Interviewer: The target is the outer membrane protein OmpA-like transmembrane domain-containing protein from Vibrionaceae: MGVGINGDNSRSALLTVGAEIYKEWSLESSMVFFTEDYKSEDGNGGKVKTDSDVFFFTLAPVYTYSLTQNFDVYGKAGLQIRRANTKTVFSGGDLKKDQKHTGTGSDIGYTYGFGIQYTTTQPIFADSRLRVRAGADWHKGFNGNDGVGTTDKPVFGFQAGLTF

The starting minibinder is: RSRSALRIMSSLASLVAEVMQRLAKDRDDDDDFARDIRSFAALQLAFLAALDRDGDGRLYMDVFFPFDN

Predicted structure:
């Protein structure tokens, strides 16, 4: 279980920090890293392998609505920076040697999302309470500048942490 | 708000940033990507410190660590 990532093989990690600033509003920043590896073949023995690393840095206001003492729903929308590194290898078929292409890119986009979170009533240590969040996030490029990691499909995810 | 909270959050943030850097280095990627991750982790910590300047807001931090299938 973990952050939902598109692709055949993926690893992911996430760090989100935030602070309540006014009533139901918080400011939140996330670092999201994931990998996405893709392979395909044509009918002539040619193969394409694409390996991608994607990193998002986001900054977003978040609105939280309490359903109960321990359960909240939230919505967020904000800006993001995407950094991606891609390596594509063409092999087989009519090629005598593998062809390798690499690319690195960054761009600015936006993100939005919503979900639910649970916070324990009692501290578990160091004056902190456990919190758990599950939700869906979209990561989008401005003006059609979508790329690896930015699509119309949501990323479903799960995260756990502490509130102080 | 306790100073202990900020120390705990900084330690966890450093740990997650290290995991991200290791994931980036375990792939055939250049060191520039890992350096950018370190830079953004530092920015997140500065953001957290700026938000905690008067200590009356509730701070939080969430993480997800990678899993192997």
């Amino acid at each position: 279980m973990g952050v939902g990532i598109n692709g055949d093989n993926s690893r992911s990690a996430l760090l989100t920090v935030g602070a309540e600033i006014y009533k139901e509003w918080s400011l939140e920043s996330s670092m999201v890293f994931f990998t996405e590896d893709y392979k395909s073949e044509d009918g002539n023995g040619g193969k394409v392998k694409t390996d991608s690393d994607v990193f998002f840095f986001t900054l977003a206001p978040v609105y939280t609505y309490s359903l109960t003492q321990n359960f909240d729903v939230y919505g967020k929308a904000g800006l993001q920076i995407r950094r991606a590194n891609t390596k594509t290898v063409f092999s087989g078929g009519d090629l005598k040697k593998d062809q390798k292409h690499t690319g690195t890119g960054s761009d600015i986009g936006y993100t939005y999302g919503f979900g639910i979170q649970y916070t324990t009533t009692q501290p578990i240590f160091a004056d902190s309470r456990l919190r758990v969040r599950a939700g869906a996030d979209w990561h989008k490029g401005f003006n059609g500048n979508d790329g690896v990691g930015t699509t119309d499909k949501p990323v479903f995810g799960f995260q756990a942490g502490l509130t102080f | 708000r306790s100073r202990s909270a900020l120390r705990i959050m900084s330690s966890l943030a450093s740990l997650v940033a290290e995991v991200m850097q290791r994931l980036a280095k375990d792939r055939d990627d250049d060191d520039d990507f890992a350096r950018d991750i370190r830079s953004f982790a530092a920015l997140q910590l500065a953001f957290l410190a700026a938000l905690d300047r008067d200590g009356d807001g509730r701070l939080y931090m969430d993480v997800f660590f990678p899993f192997d299938n």

Designer: Every structure and binding outcome here is a computed prediction, not a measurement.

Interviewer: The first candidate changes the binder's Tyr60 to Ser and Asp62 to Phe. Tyr60 hydrogen-bonds to the target's Glu28, and Asp62 forms a salt bridge with its Arg131. Tighter or looser binding?

Designer: Neither, really, as predicted, so the baseline stays. Both interactions go, but backbone hydrogen bonds to the target's Gly18 and Thr16 survive, and Phe62 lies against its Arg131 and Arg133. Strand pairing may matter more than these side chains, or the mutations may offset each other.

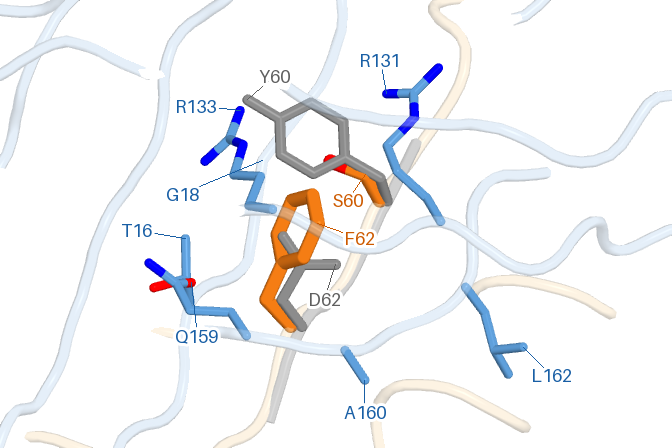
Tyr60 to Ser and Asp62 to Phe near the target's Thr16, Gly18 and Arg131, with old side chains gray, new ones orange and target residues blue. Dashes in these pictures mark polar contacts in a single prediction; the discussion ignores those that don't recur across predictions.

Interviewer: Asn69 to Gln alters the binder's tail, where Asn69 has no lasting target contact. I need something at least as good as the baseline. Does this clear that bar?

Designer: It matches it in predicted binding, but isn't kept. Gln69 finds no partner either, and a new salt bridge from binder Asp68 to target Arg11 brings no evident gain.

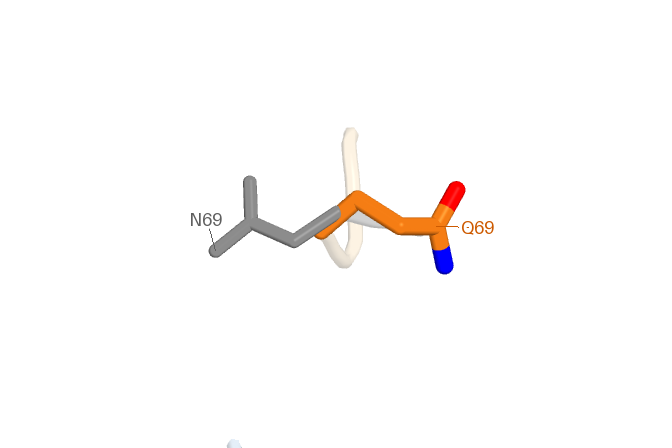
Asn69 to Gln, with no target residue close enough to draw.

Interviewer: Gln44, in the binder's second helix, hydrogen-bonds to the target's Ser29 and touches its Val17, Met31 and Phe57. Would Gln44 to Tyr compromise the hold?

Designer: Yes, severely, by prediction. No reliable pose emerges, so I can only infer that the ring is too bulky and cannot reproduce the amide's hydrogen bonds.

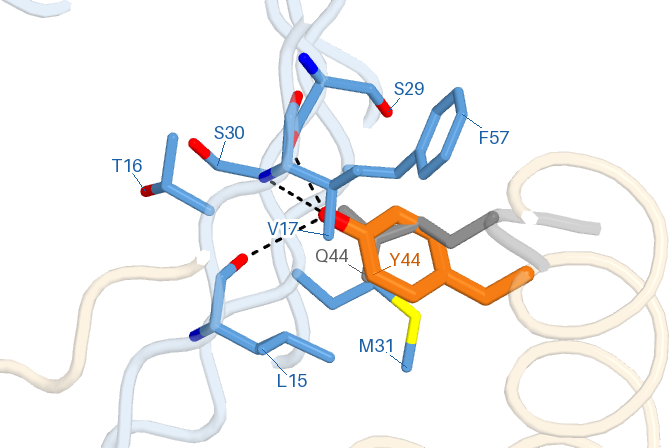
Gln44 to Tyr beside the target's Val17, Ser29, Met31 and Phe57.

Interviewer: Binder loop residue Asp29 hydrogen-bonds to the target's Asn85 and sits near its Asp53. What does Asp29 to Gly do to affinity?

Designer: Leaves the predicted affinity alone, so we don't adopt it. Glycine contacts neither residue. Relief from the like charge may balance the lost hydrogen bond.

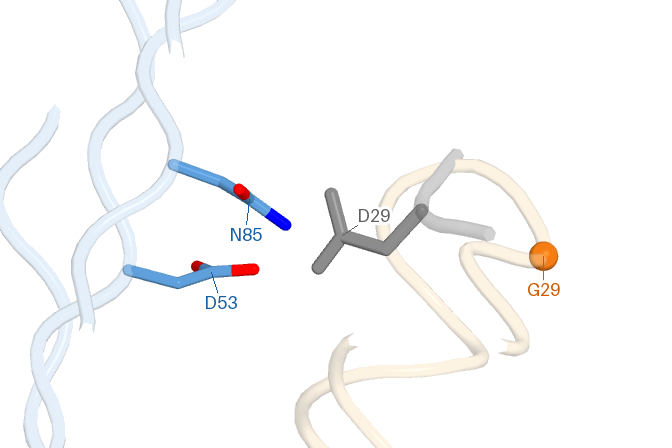
Asp29 to Gly near the target's Asp53 and Asn85.

Interviewer: Take Ser2 to Tyr with Leu12 to His, at the binder's N-terminus and in its first helix. Neither original touches the target consistently. Tighter or looser?

Designer: Looser, the prediction says, with no dependable pose. A polar histidine may sit badly near the target's greasy Leu15 and Val17, but neither mutation can be blamed separately.

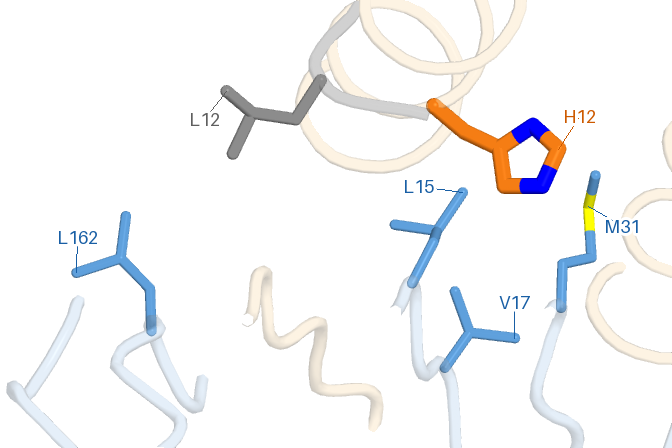
Leu12 to His near the target's Leu15, Val17, Met31 and Leu162.

Interviewer: The binder's Asp28 makes salt bridges from a loop to the target's Lys87 and Lys100. Does Asp28 to Glu measure up to the baseline?

Designer: Yes, it's predicted to draw level, so the baseline stands. Glu28 keeps the charge but loses the bridges, which suggests they contribute little.

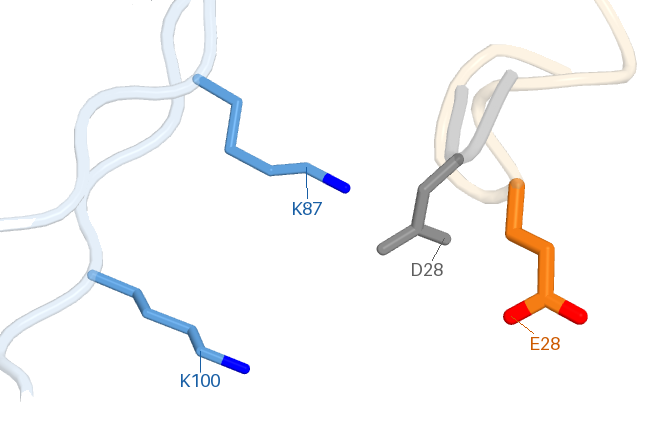
Asp28 to Glu with the target's Lys87 and Lys100.

Interviewer: Asp32, in the binder's second helix, only grazes the target's Arg83. Would Asp32 to Asn weaken the grip?

Designer: Unlikely; the modelled grip stays the same, and we keep aspartate. Asn32 has no regular partner, so the charge here seems dispensable.

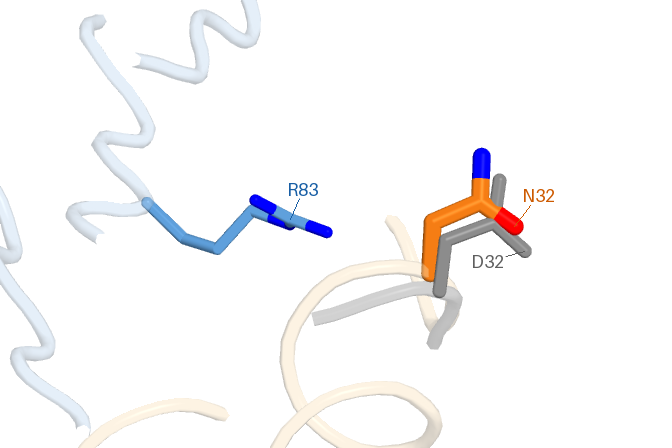
Asp32 to Asn near the target's Arg83.

Interviewer: Next are Phe33 to Thr and Pro66 to Ser. The binder's Phe33, in the second helix, rests against the target's Phe33, Phe55 and Arg83, among others. Pro66, in the binder's strand, touches target Ser12. What happens to affinity?

Designer: Predicted affinity rises greatly, and this becomes the baseline. Thr33 hydrogen-bonds to the target's Asn85, while Ser66 forms a backbone hydrogen bond with its Ser12. Proline lacks a backbone NH, so replacing it plausibly extends the strand pairing. Still, the mutations came together and neither gets sole credit.

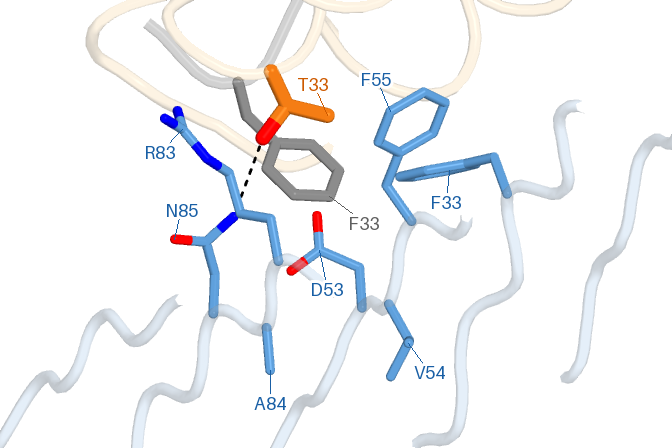
Phe33 to Thr among the target's Phe33, Phe55, Arg83 and Asn85.

Interviewer: Met61, in the binder's strand, touches the target's Leu15 and pairs backbones with its Leu162. Tighter or looser after Met61 to Ile?

Designer: Tighter, as computed, and we carry it forward. Ile61 keeps those contacts and also reaches the target's Val17. Its beta-branched side chain favors strands and probably suits this hydrophobic patch.

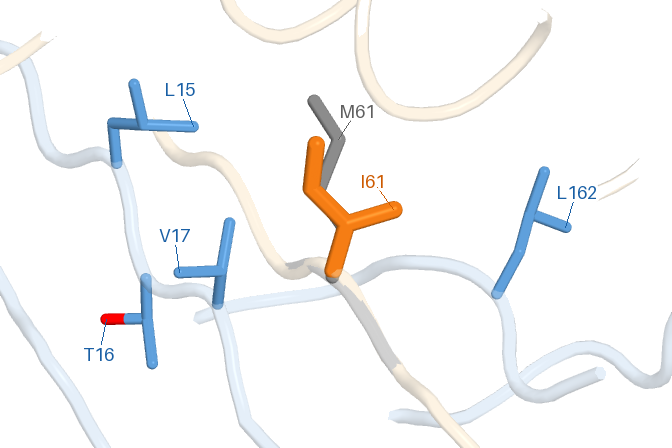
Met61 to Ile beside the target's Leu15, Val17 and Leu162.

Interviewer: Ile37, in the binder's second helix, nestles against the target's Met31 and Phe55. Is Ile37 to Leu at least as good as the baseline?

Designer: No, predicted binding falls far short. Leu37 keeps Phe55 but loses Met31, and the binder's Arg27 loses its salt bridge to target Asp37. Moving the branch point apparently disturbs the fit beyond this one residue.

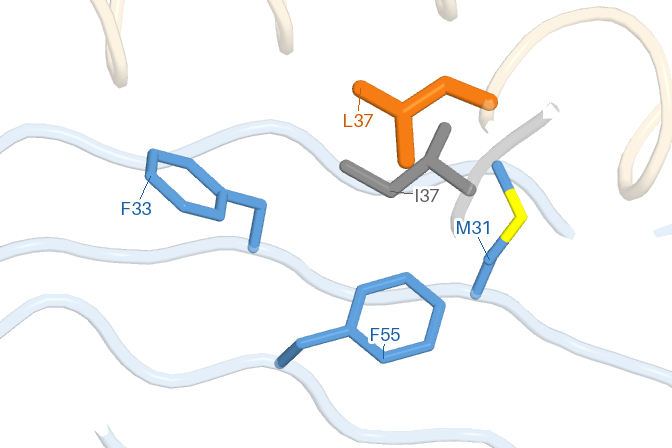
Ile37 to Leu near the target's Met31, Phe33 and Phe55.

Interviewer: That Arg27, ending the binder's first helix, also touches the target's Thr35 and Asp53. Would Arg27 to Leu compromise the hold?

Designer: Yes, it's expected to weaken. Leu27 gives up the salt bridge and lies against the target's Asp51 and Asp53. A greasy side chain likely suits this acidic patch poorly, despite a new backbone hydrogen bond to target Lys87.

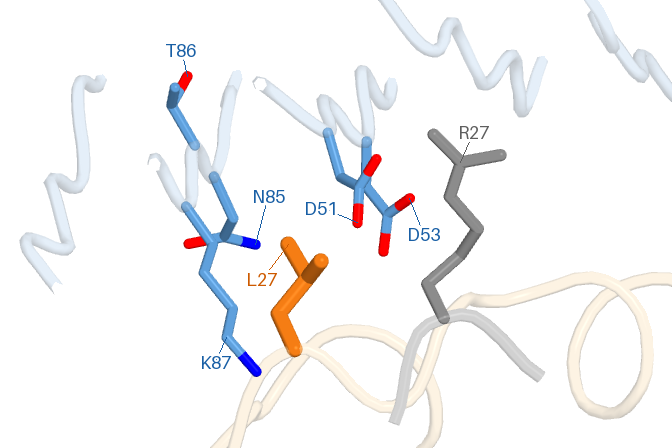
Arg27 to Leu near the target's Asp51, Asp53 and Lys87, with the old binder overlaid on the new pose.

Interviewer: Asp56, in the loop before the binder's strand, has no stable contact. How does Asp56 to Ile affect affinity?

Designer: It raises predicted affinity, giving a new baseline. Ile56 meets the target's Ile21, and the binder's N-terminal end gains contacts with target Phe125, Ala126 and Phe164. Hydrophobic contact probably helps, as may removing a negative charge near target Glu20.

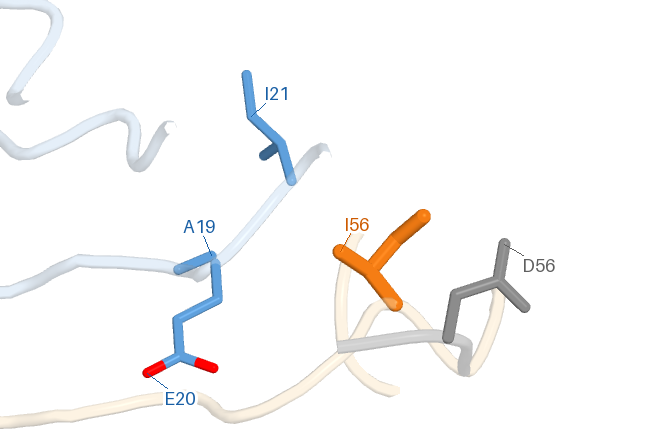
Asp56 to Ile beside the target's Ala19, Glu20 and Ile21.

Interviewer: The binder's Phe64 pairs backbones with the target's Leu14 and leans on its Phe158 and Gln159. Tighter or looser with Phe64 to Met?

Designer: Neither, in the prediction, so phenylalanine stays. Met64 preserves the pairing and trades side-chain contact with Phe158 for Leu14. The ring appears optional.

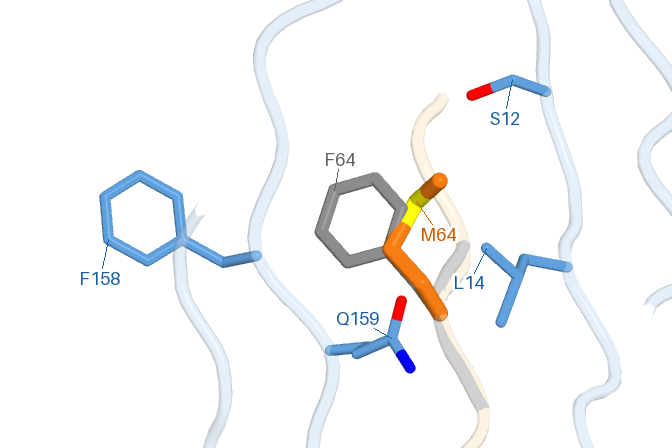
Phe64 to Met among the target's Leu14, Phe158 and Gln159.

Interviewer: Consider Phe40 to Asp with Gly57 to Ile. Phe40, in the binder's second helix, covers the target's Met31, Phe55, Phe57 and Ile81. Gly57, in a binder loop, brushes target Glu20 and Phe164. Does this candidate clear the bar?

Designer: No, it's predicted to bind far worse, without a trustworthy pose. Burying a charge in that hydrophobic patch should be costly, and isoleucine might strain the loop. Either could be responsible.

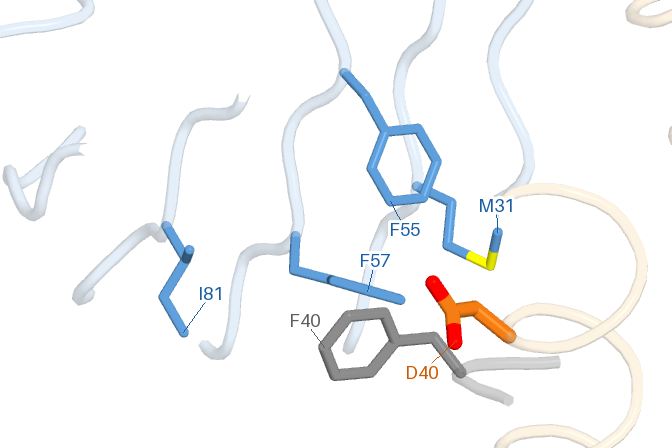
Phe40 to Asp facing the target's Met31, Phe55, Phe57 and Ile81.

Interviewer: Now Asp36 to Glu with Phe40 to Leu. Asp36, on the same binder helix, has a salt bridge to target Arg83, and Phe40 covers that patch. Would the hold suffer?

Designer: Unlikely; the computed hold is about equal, and the baseline remains. Glu36 keeps the bridge, and Leu40 still touches the target's Phe55 and Phe57, though not Met31 or Ile81. Position 40 seems to tolerate a smaller hydrophobic residue.

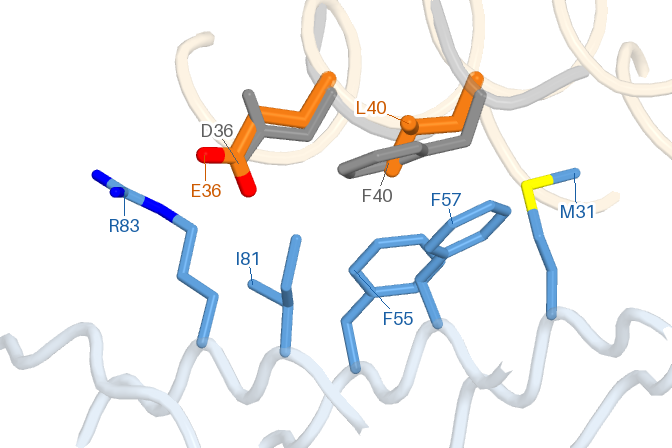
Asp36 to Glu and Phe40 to Leu near the target's Phe55, Phe57 and Arg83.

Interviewer: Asp68, in the binder's tail, touches the target's Ser10 and pairs with its backbone. What does Asp68 to His do to affinity?

Designer: Leaves it about where it was, by prediction, so it isn't kept. His68 retains the backbone hydrogen bond, which is probably indifferent to this swap.

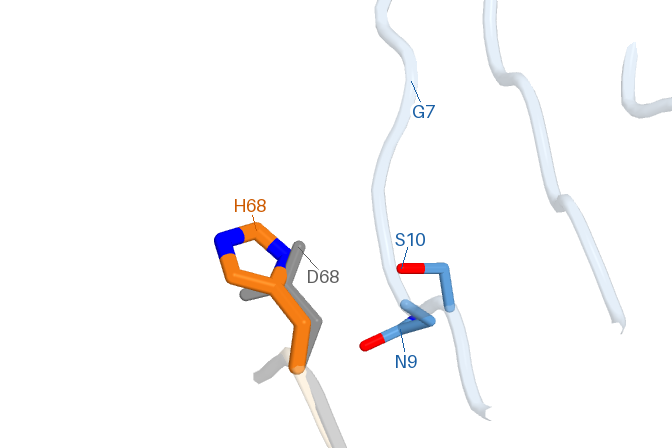
Asp68 to His near the target's Gly7, Asn9 and Ser10.

Interviewer: Which design is best overall?

Designer: The one carrying Phe33 to Thr, Pro66 to Ser, Met61 to Ile and Asp56 to Ile, predicted to bind far better than the start: RSRSALRIMSSLASLVAEVMQRLAKDRDDDDDTARDIRSFAALQLAFLAALDRDGIGRLYIDVFFSFDN

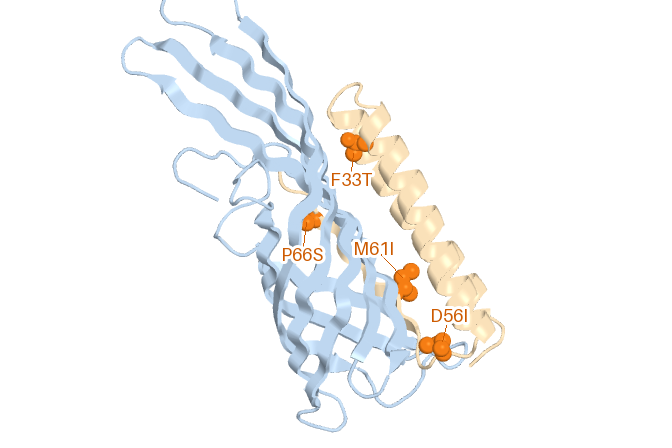
The final complex, target pale blue and binder pale orange, with changed side chains as orange spheres.

Interviewer: What does this target want from a binder?

Designer: The predictions favor a strand, roughly binder positions 58 to 68, that pairs with target strands on both sides. They favor isoleucine at 61 and at 56 just before it, and Ser66 together with Thr33. Side chains at 64 and 68 look more forgiving.

Along the binder's helices, they favor hydrophobic residues such as Met20, Ile37 and phenylalanine or leucine at 40 against the target's surface around Met31 and Phe55. Gln44 supplies hydrogen bonds to target Ser29, and Arg27 a positive charge for the acidic patch.

They argue against tyrosine at 44 and leucine at 27 or 37. Less certainly, since these changes came paired, they discourage a charge at 40, histidine at 12 and proline within the strand.